# Nanobody variants against a DUF4258 domain-containing protein

The surface covered by this nanobody (VHH) lay across strands and adjoining loops of a DUF4258 domain-containing protein from Caulobacteraceae, with the end of a helix at one edge. It combined a nonpolar stretch of valine, leucine and prolines with several acidic side chains and an arginine.

Target sequence: MKPLRFTRHALVERMPRYGLTREIVEAIVRQPDWVELDPDAPAVERRFGRPPGFIRHVRVACVEEEDHIRVVSVFPDRNARPPDAS

Starting nanobody: QLQLVESGGGLVQAGGSMRLSCAASGTISNMIVGWHRQAPGKQRELVARILSTQPAYDDSVKGRFTISRDNTKNTVYLQMNSLKVEDTAVYYCAAREMYRRKRPYSGRTYWGQGTQVTVSS

The two are predicted to dock like this:
Amino acid sequence: MKPLRFTRHALVERMPRYGLTREIVEAIVRQPDWVELDPDAPAVERRFGRPPGFIRHVRVACVEEEDHIRVVSVFPDRNARPPDAS
Amino acid sequence: QLQLVESGGGLVQAGGSMRLSCAASGTISNMIVGWHRQAPGKQRELVARILSTQPAYDDSVKGRFTISRDNTKNTVYLQMNSLKVEDTAVYYCAAREMYRRKRPYSGRTYWGQGTQVTVSS
């Protein structure tokens, strides 16, 4: 499994602000409920999950790199809409 | 093992158009599929990707290139319009397994062998 690498913004600013631990974010990255692409940054994927105790789905913006997954942003997303089940 | 074969490359004058195809040997409907390019002496860069019906484009090609897919033919297309000399590169098709809900995924990427696109002034 590729290791996660967090940007300083995600790790120091966003995750503490929303009570998101590395463990919570890692669970979303590895087993998301669904994925969207960032239309303006094609390497960026938005992986969504709703951790225990959260009312909203959490968006994790990440880039799948050769030897790691880089987490660039995280936050609870008010506007997240789960897609049709498949 | 999924195989990807690119076609449609060649020589075109600047301002022209070209359509690339990527034929897959199996189902790609549940994959993130896209196009990368590599110019001589440069690193390979992501040009466009499509997930389901959601395209995404690098800024250098936005408004000029259109990615699309036909899941019944297991084929992904890249329509390239208003071509520039700097678009000259080998174009590679790539597909990566889509994340399964509540299941681990491999993250494996399948690559084609590439097709040359040359844009002359």
């Amino acid at each position: 499994m590729k290791p996660l690498r967090f940007t300083r913004h995600a790790l120091v600013e966003r995750m503490p602000r929303y009570g998101l631990t590395r463990e919570i974010v890692e669970a979303i990255v590895r087993q998301p409920d669904w994925v969207e692409l960032d239309p303006d940054a094609p390497a960026v994927e938005r992986r969504f999950g709703r951790p225990p105790g959260f009312i909203r789905h959490v968006r994790v913006a990440c880039v799948e790199e050769e030897d790691h997954i880089r987490v660039v942003s995280v936050f609870p997303d008010r506007n997240a809409r789960p897609p049709d089940a498949s | 093992q999924l195989q990807l074969v690119e076609s449609g490359g060649g020589l075109v004058q600047a301002g022209g158009s070209m359509r690339l195809s990527c034929a897959a040997s199996g189902t790609i409907s549940n994959m993130i599929v896209g196009w990368h390019r590599q110019a001589p002496g440069k690193q390979r860069e992501l040009v466009a990707r499509i997930l389901s019906t959601q395209p995404a484009y690098d800024d250098s090609v936005k408004g000029r290139f259109t990615i699309s897919r036909d899941n019944t033919k297991n084929t992904v297309y890249l329509q390239m319009n208003s071509l520039k000399v700097e678009d000259t590169a080998v174009y590679y098709c790539a597909a990566r397994e889509m994340y399964r809900r509540k299941r681990p995924y491999s993250g494996r990427t399948y690559w084609g062998q590439g097709t040359q696109v040359t844009v002359s002034s």

All structures and outcomes here were computed rather than measured, so they are plausible but untested predictions. Numbering runs sequentially along each chain and follows no antibody scheme.

In the starting model, the binder's CDR2 covered target V35, L37, P39 and P42. Binder R49 and R96 both formed salt bridges with target E45, and the CDR3 tyrosines Y99 and Y105 hydrogen-bonded to target R47 and E64. From the framework, L46 rested against target P42 and A43, while K62 paired with target D40. This design was the first lead, and each round was built on and compared with the current lead.

## Round 1: D58W/R96T/K102Q

D58W/R96T/K102Q was computed to be strongly unfavorable. In the lead, R96 of CDR3 paired with target E45 and lay against E64, close to the like-charged R47. Binder D58 in CDR2 and K102 in CDR3 only grazed target P42 and Q31, respectively. The variant could not be placed reliably on the target. Threonine is too short and neutral to replace the salt bridge, which was a plausible cause, although the three mutations were not separated.

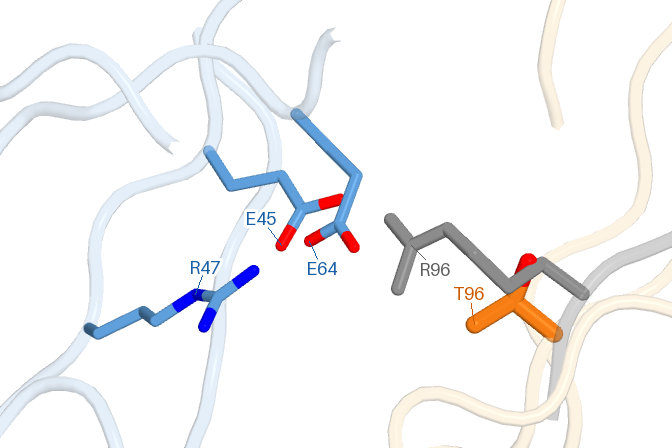
R96T with target E45, R47 and E64, showing the old side chain in gray, the new one in orange and target residues in blue. Each close-up shows one of several predicted models, with close polar atoms joined by dashes; the description keeps to bonds found in a majority of the models.

## Round 2: Q54Y/D58E/P104S

Predicted affinity was lower with Q54Y/D58E/P104S. In CDR2, Q54 had rested on target E36 and hydrogen-bonded to the L37 backbone, whereas Y54 only brushed L37. The longer E58 settled against target P42, and S104 in CDR3 lost the proline's faint contact with target Q31. Losing the hydrogen bond may have outweighed the added packing.

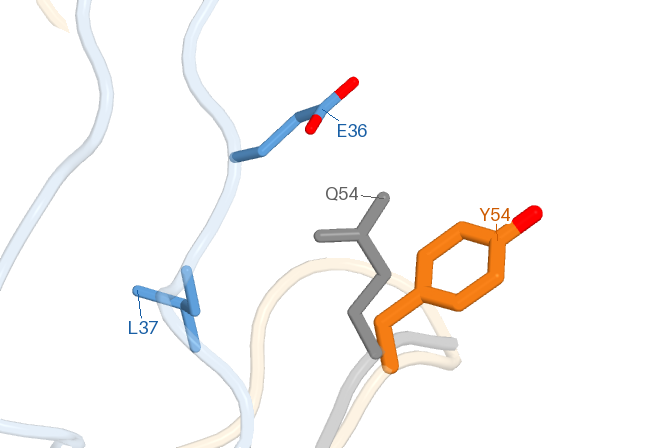
Q54Y beside target E36 and L37.

## Round 3: I50T/R96Q/Y99R

I50T/R96Q/Y99R underperformed the current lead by a wide margin in silico, and no dependable complex emerged. Binder Y99 had lain against target P32 and R47, hydrogen-bonding to R47 and E64, while I50 in CDR2 hardly reached target L37. An arginine at 99 could repel target R47, and glutamine at 96 removed a charge partner of target E45. Either could have contributed.

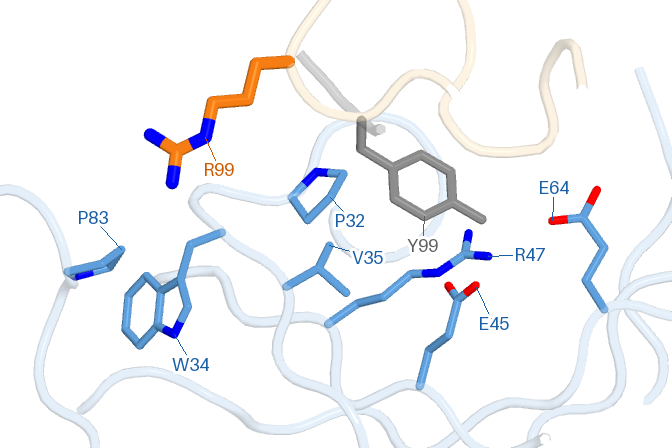
Y99R among target residues including P32, V35, E45, R47 and E64.

## Round 4: R49L/Y57H/R96G

R49L/Y57H/R96G was predicted to weaken binding greatly. Besides its salt bridge to target E45, R49 in CDR2 had leaned on L37 and hydrogen-bonded to the backbone of P42 and A43. Binder Y57 had only skimmed target P39 and P42. The variant's placement was uncertain, perhaps because neither leucine nor glycine could answer the charge of E45.

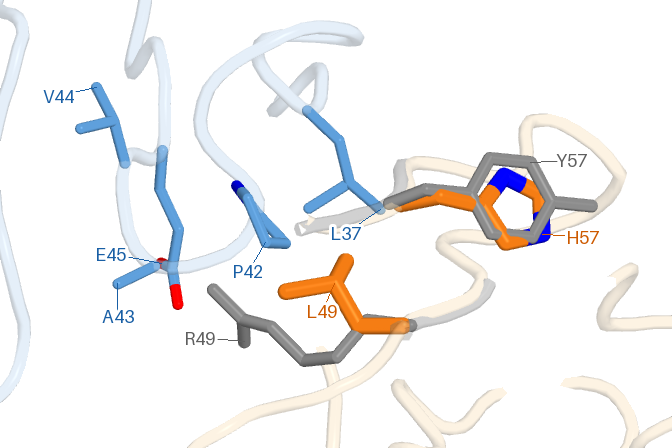
R49L/Y57H laid onto the lead's pose, with target L37, P42, A43, V44 and E45.

## Round 5: M98I

M98I, in CDR3, left predicted affinity about the same. The methionine had made no persistent target contact. The branched isoleucine met target V35, and binder I32 gained contact with target L37. This extra nonpolar packing brought no evident benefit, and the mutation was not kept in this round.

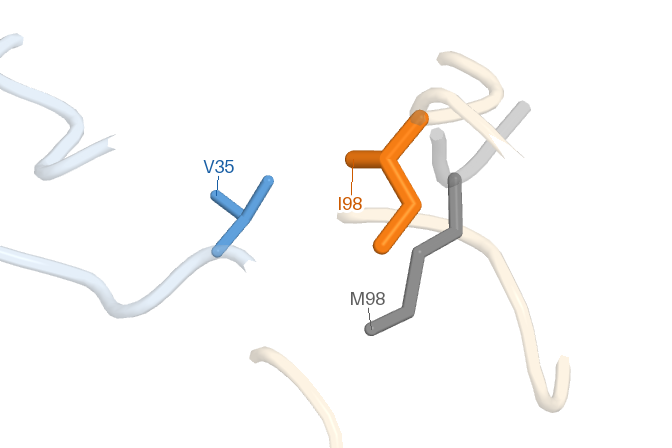
M98I next to target V35.

## Round 6: R103L

R103L was computed to be roughly neutral. This CDR3 arginine had lightly touched target R30 and Q31. Leucine retained only the slight contact with Q31, and binder I32 again met target L37. The charge at this peripheral position appeared dispensable, and the starting design remained the lead.

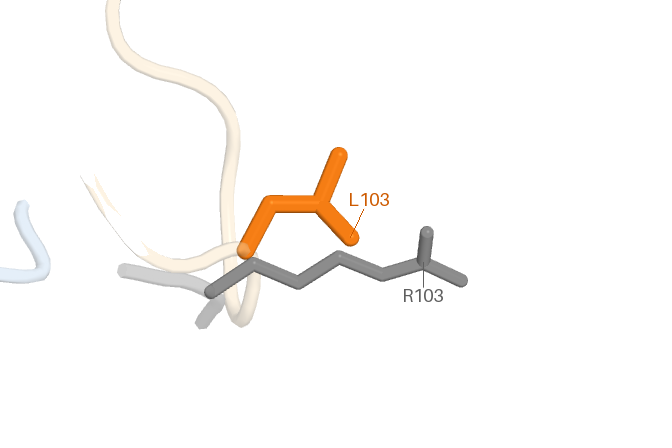
R103L, with no target residue near enough to be drawn.

## Round 7: A56R/Y57D/D58E

The CDR2 mutations A56R/Y57D/D58E lowered predicted affinity. The small A56 had nestled among target L37, P39 and P42, with binder Y57 and D58 at the fringe of that patch. None of the replacements held a lasting contact, and the salt bridge from binder K62 to target D40 disappeared. A long, charged arginine probably fitted the nonpolar site poorly, though added negative charge near D40 may also have mattered.

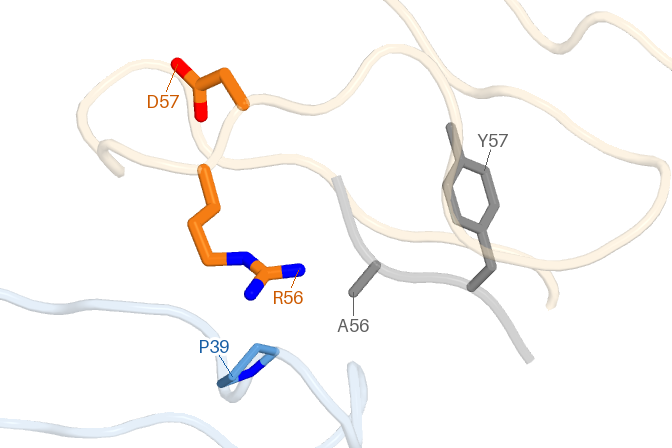
A56R/Y57D near target P39, with the old binder laid onto the new pose.

## Round 8: R49E/R101E/R103G

R49E/R101E/R103G was computed to be highly unfavorable and gave no trustworthy binding geometry. In the lead, binder R49 paired with target E45, and R101 of CDR3 lay against target D33. Both charge reversals would put a carboxylate near an acidic residue, so repulsion was a reasonable explanation. The charge of binder R103 had seemed expendable in round 6, although glycine might have loosened the loop.

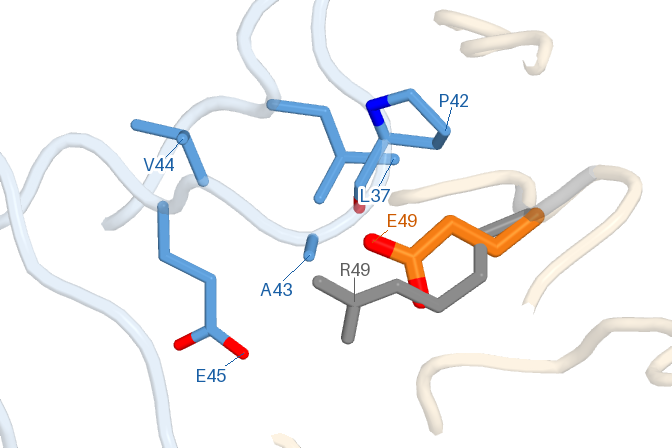
R49E superimposed on the lead's pose, with target L37, P42, A43, V44 and E45.

## Round 9: R49F/A56V/Y99H

With R49F/A56V/Y99H, predicted affinity was far lower. The variant had no well-defined position on the target, leaving only the old contacts as evidence. Phenylalanine could not reproduce the polar bonds of binder R49, valine might crowd the site beside target P39 and P42, and histidine might fall short of target R47 and E64. Their separate effects were unresolved.

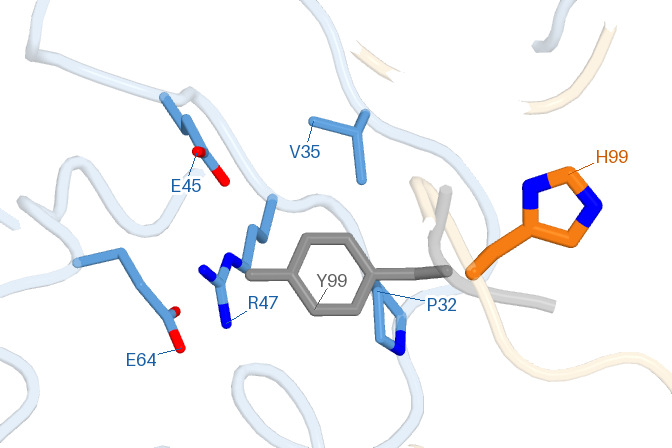
Y99H laid onto the lead's pose, with target P32, V35, E45, R47 and E64.

## Round 10: R96Y

R96Y alone was predicted to weaken binding severely. It removed the salt bridge from this position to target E45, and no reliable complex remained. This isolated the importance of binder R96. Its attraction to the acidic E45 and E64 apparently outweighed any repulsion from target R47, and a neutral aromatic ring was no substitute.

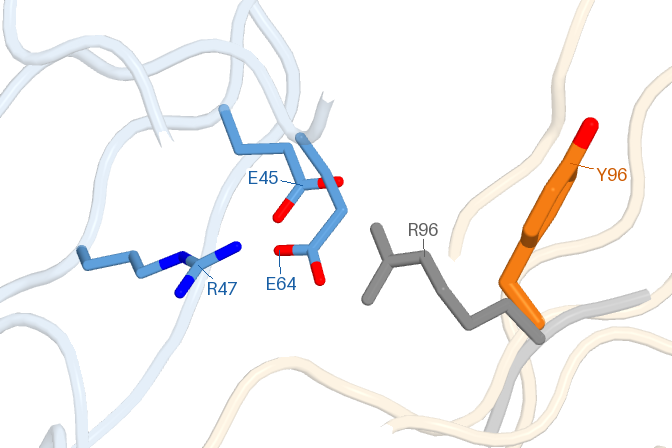
R96Y overlaid on the lead's pose, beside target E45, R47 and E64.

## Round 11: R96V

R96V underperformed heavily in silico, again without a credible placement. Valine has neither the reach nor the charge to pair with target E45. Since a small side chain failed as a large one had, the loss of arginine's chemistry seemed a better explanation than crowding.

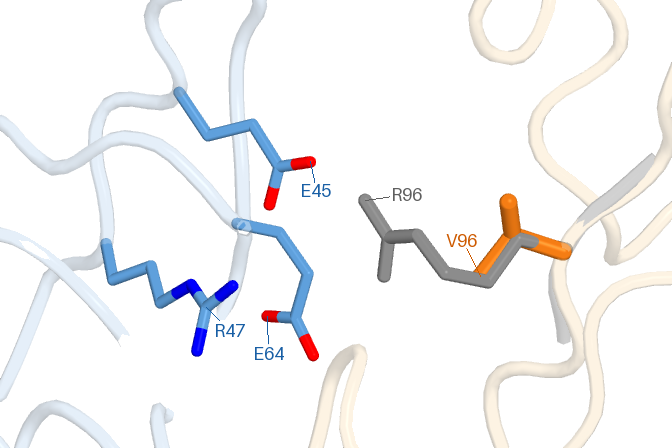
R96V laid onto the lead's pose, with target E45, R47 and E64.

## Round 12: I50P/R96Y/R101T

Predicted affinity fell sharply with I50P/R96Y/R101T. The mutations replaced the arginines facing target E45 and D33 and put proline at a position that had just reached target L37. The variant's contacts could not be established. R96Y had been enough for such a loss, so little could be inferred about the other two, and the starting design stayed in the lead.

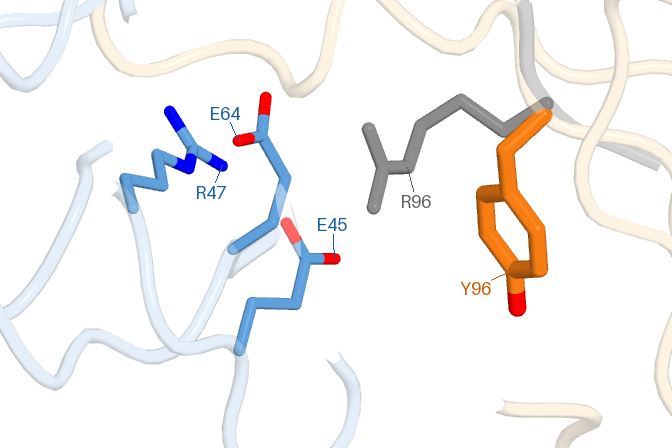
R96Y from this variant on the lead's pose, with target E45, R47 and E64.

## Round 13: P55T

P55T, in CDR2, was predicted to strengthen binding, and the variant became the current lead. Proline had grazed target P39, and threonine made similarly light contact with L37 and P39. Nearby, binder Q54 gained packing against target L37, while binder R49 lost its hydrogen bond to the target A43 backbone. Releasing proline's backbone constraint may have let CDR2 settle differently, since the threonine itself added little direct contact.

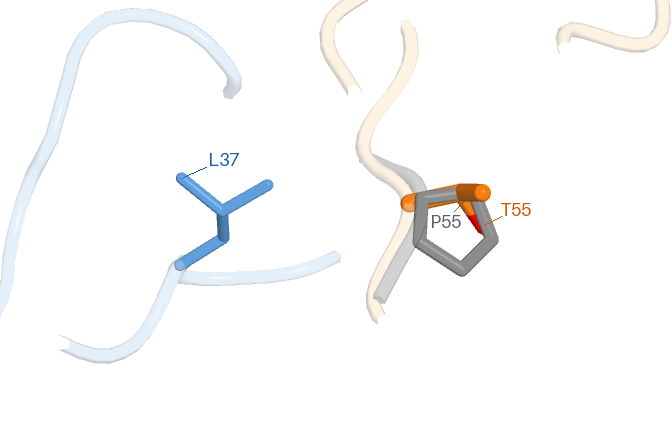
P55T beside target L37.

## Round 14: K102G

K102G made no appreciable difference to predicted affinity and was not carried forward. Neither the lysine in the current lead nor the glycine engaged the target consistently, which suggested that this CDR3 side chain contributed little.

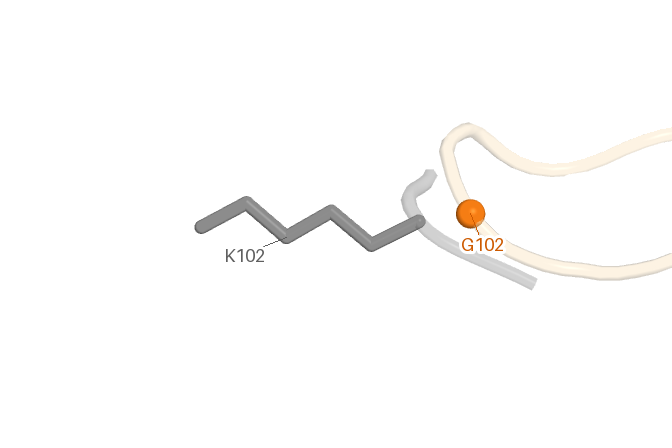
K102G, with no target residue close enough to show.

## Round 15: R96Y

R96Y, now on the P55T background, was computed to be unfavorable, though less drastically than in round 10. This time a complex could be modelled. The salt bridge was gone, and Y96 only skimmed target E45, R47 and E64. Binder Y105 gained a backbone-to-backbone hydrogen bond with target R30 and packing against E64, which evidently did not compensate.

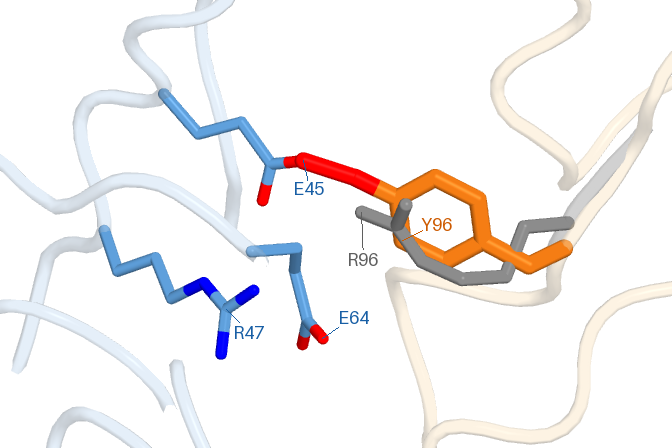
R96Y with target E45, R47 and E64.

## Round 16: L51W/R96H/Y105E

L51W/R96H/Y105E underperformed the current lead in silico. In CDR2, W51 preserved the leucine's contacts with target V35 and L37 and added a hydrogen bond to the V35 backbone. Binder H96 still lay against target E64 but offered E45 a hydrogen bond in place of the salt bridge. Binder Y105, only loosely touching target V29, R30 and R47 in this lead, became a glutamate with no stable contact. The largely neutral histidine was a plausible source of the loss, but was not tested alone.

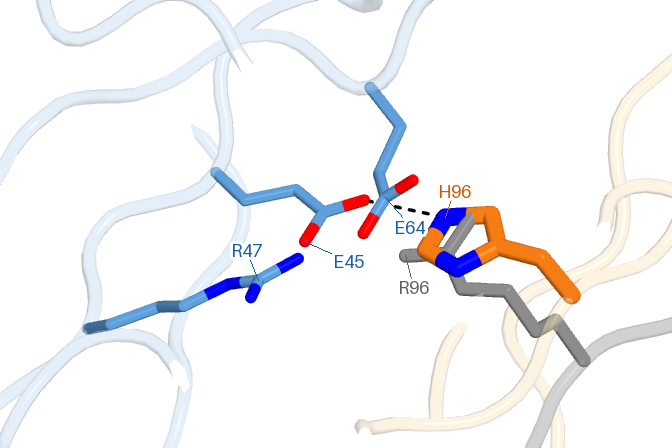
R96H with target E45, R47 and E64.

## Round 17: M31Y/M98I/R100P

Predicted affinity was higher with M31Y/M98I/R100P, and all three mutations were kept. Position 31 in CDR1 had no regular target contact before or after. In CDR3, I98 lost the contact that methionine made with target V35 in this lead, and P100 brushed target P32, where arginine had held no contact. Elsewhere, binder R101 gained a backbone hydrogen bond to target Q31, and binder Y105 came to rest on target P32 and V35. Proline may have shaped CDR3 to position these neighbors, but no single mutation could be credited.

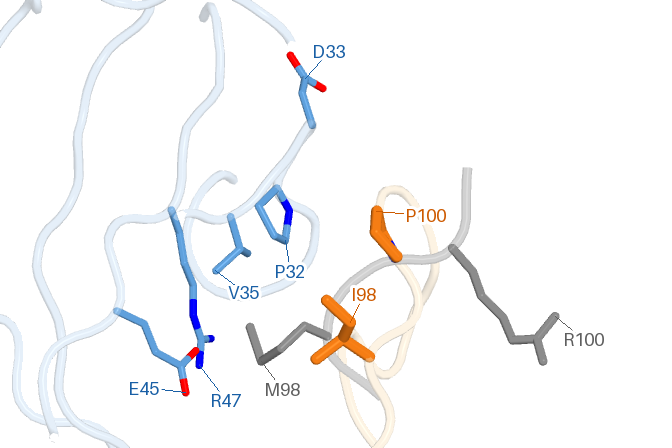
M98I/R100P with target P32, D33, V35, E45 and R47.

## Final design: M31Y/P55T/M98I/R100P

The best design overall carried M31Y/P55T/M98I/R100P and far outperformed the start in silico, although its interface was predicted with only moderate confidence.

Final sequence: QLQLVESGGGLVQAGGSMRLSCAASGTISNYIVGWHRQAPGKQRELVARILSTQTAYDDSVKGRFTISRDNTKNTVYLQMNSLKVEDTAVYYCAAREIYPRKRPYSGRTYWGQGTQVTVSS

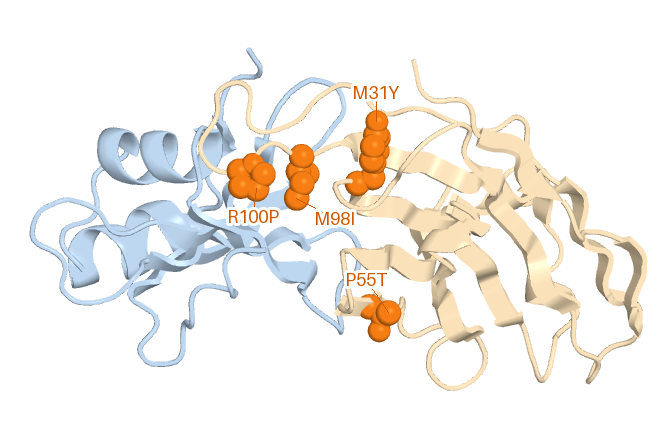
The whole final complex, with the target in pale blue, the binder in pale orange and side chains that differ from the start as orange spheres.

## What the target wants from a binder

The predictions favored long, positive side chains facing target E45. The evidence was firmest for binder R96, where every replacement was unfavorable, whereas R49 was changed only in combinations. In the final model, binder K62 and R101 made further salt bridges to target D40 and D33, respectively.

Over target V35, L37, P39 and P42, the favored design used nonpolar L46 and L51, a small A56, and Q54 to hydrogen-bond to the L37 backbone. Threonine was preferred to proline at binder position 55. The aromatic Y105 covered target P32, V35 and R47, while binder Y99 was no longer among the final contacts. Binder positions 102 and 103 each tolerated losing their charge.

The predictions argued against removing R96 and, less directly, against replacing R49, adding bulk or charge at 56, or facing the target's acidic residues with more acids. They favored keeping the central contacts and varying nearby loop residues that may help to position them.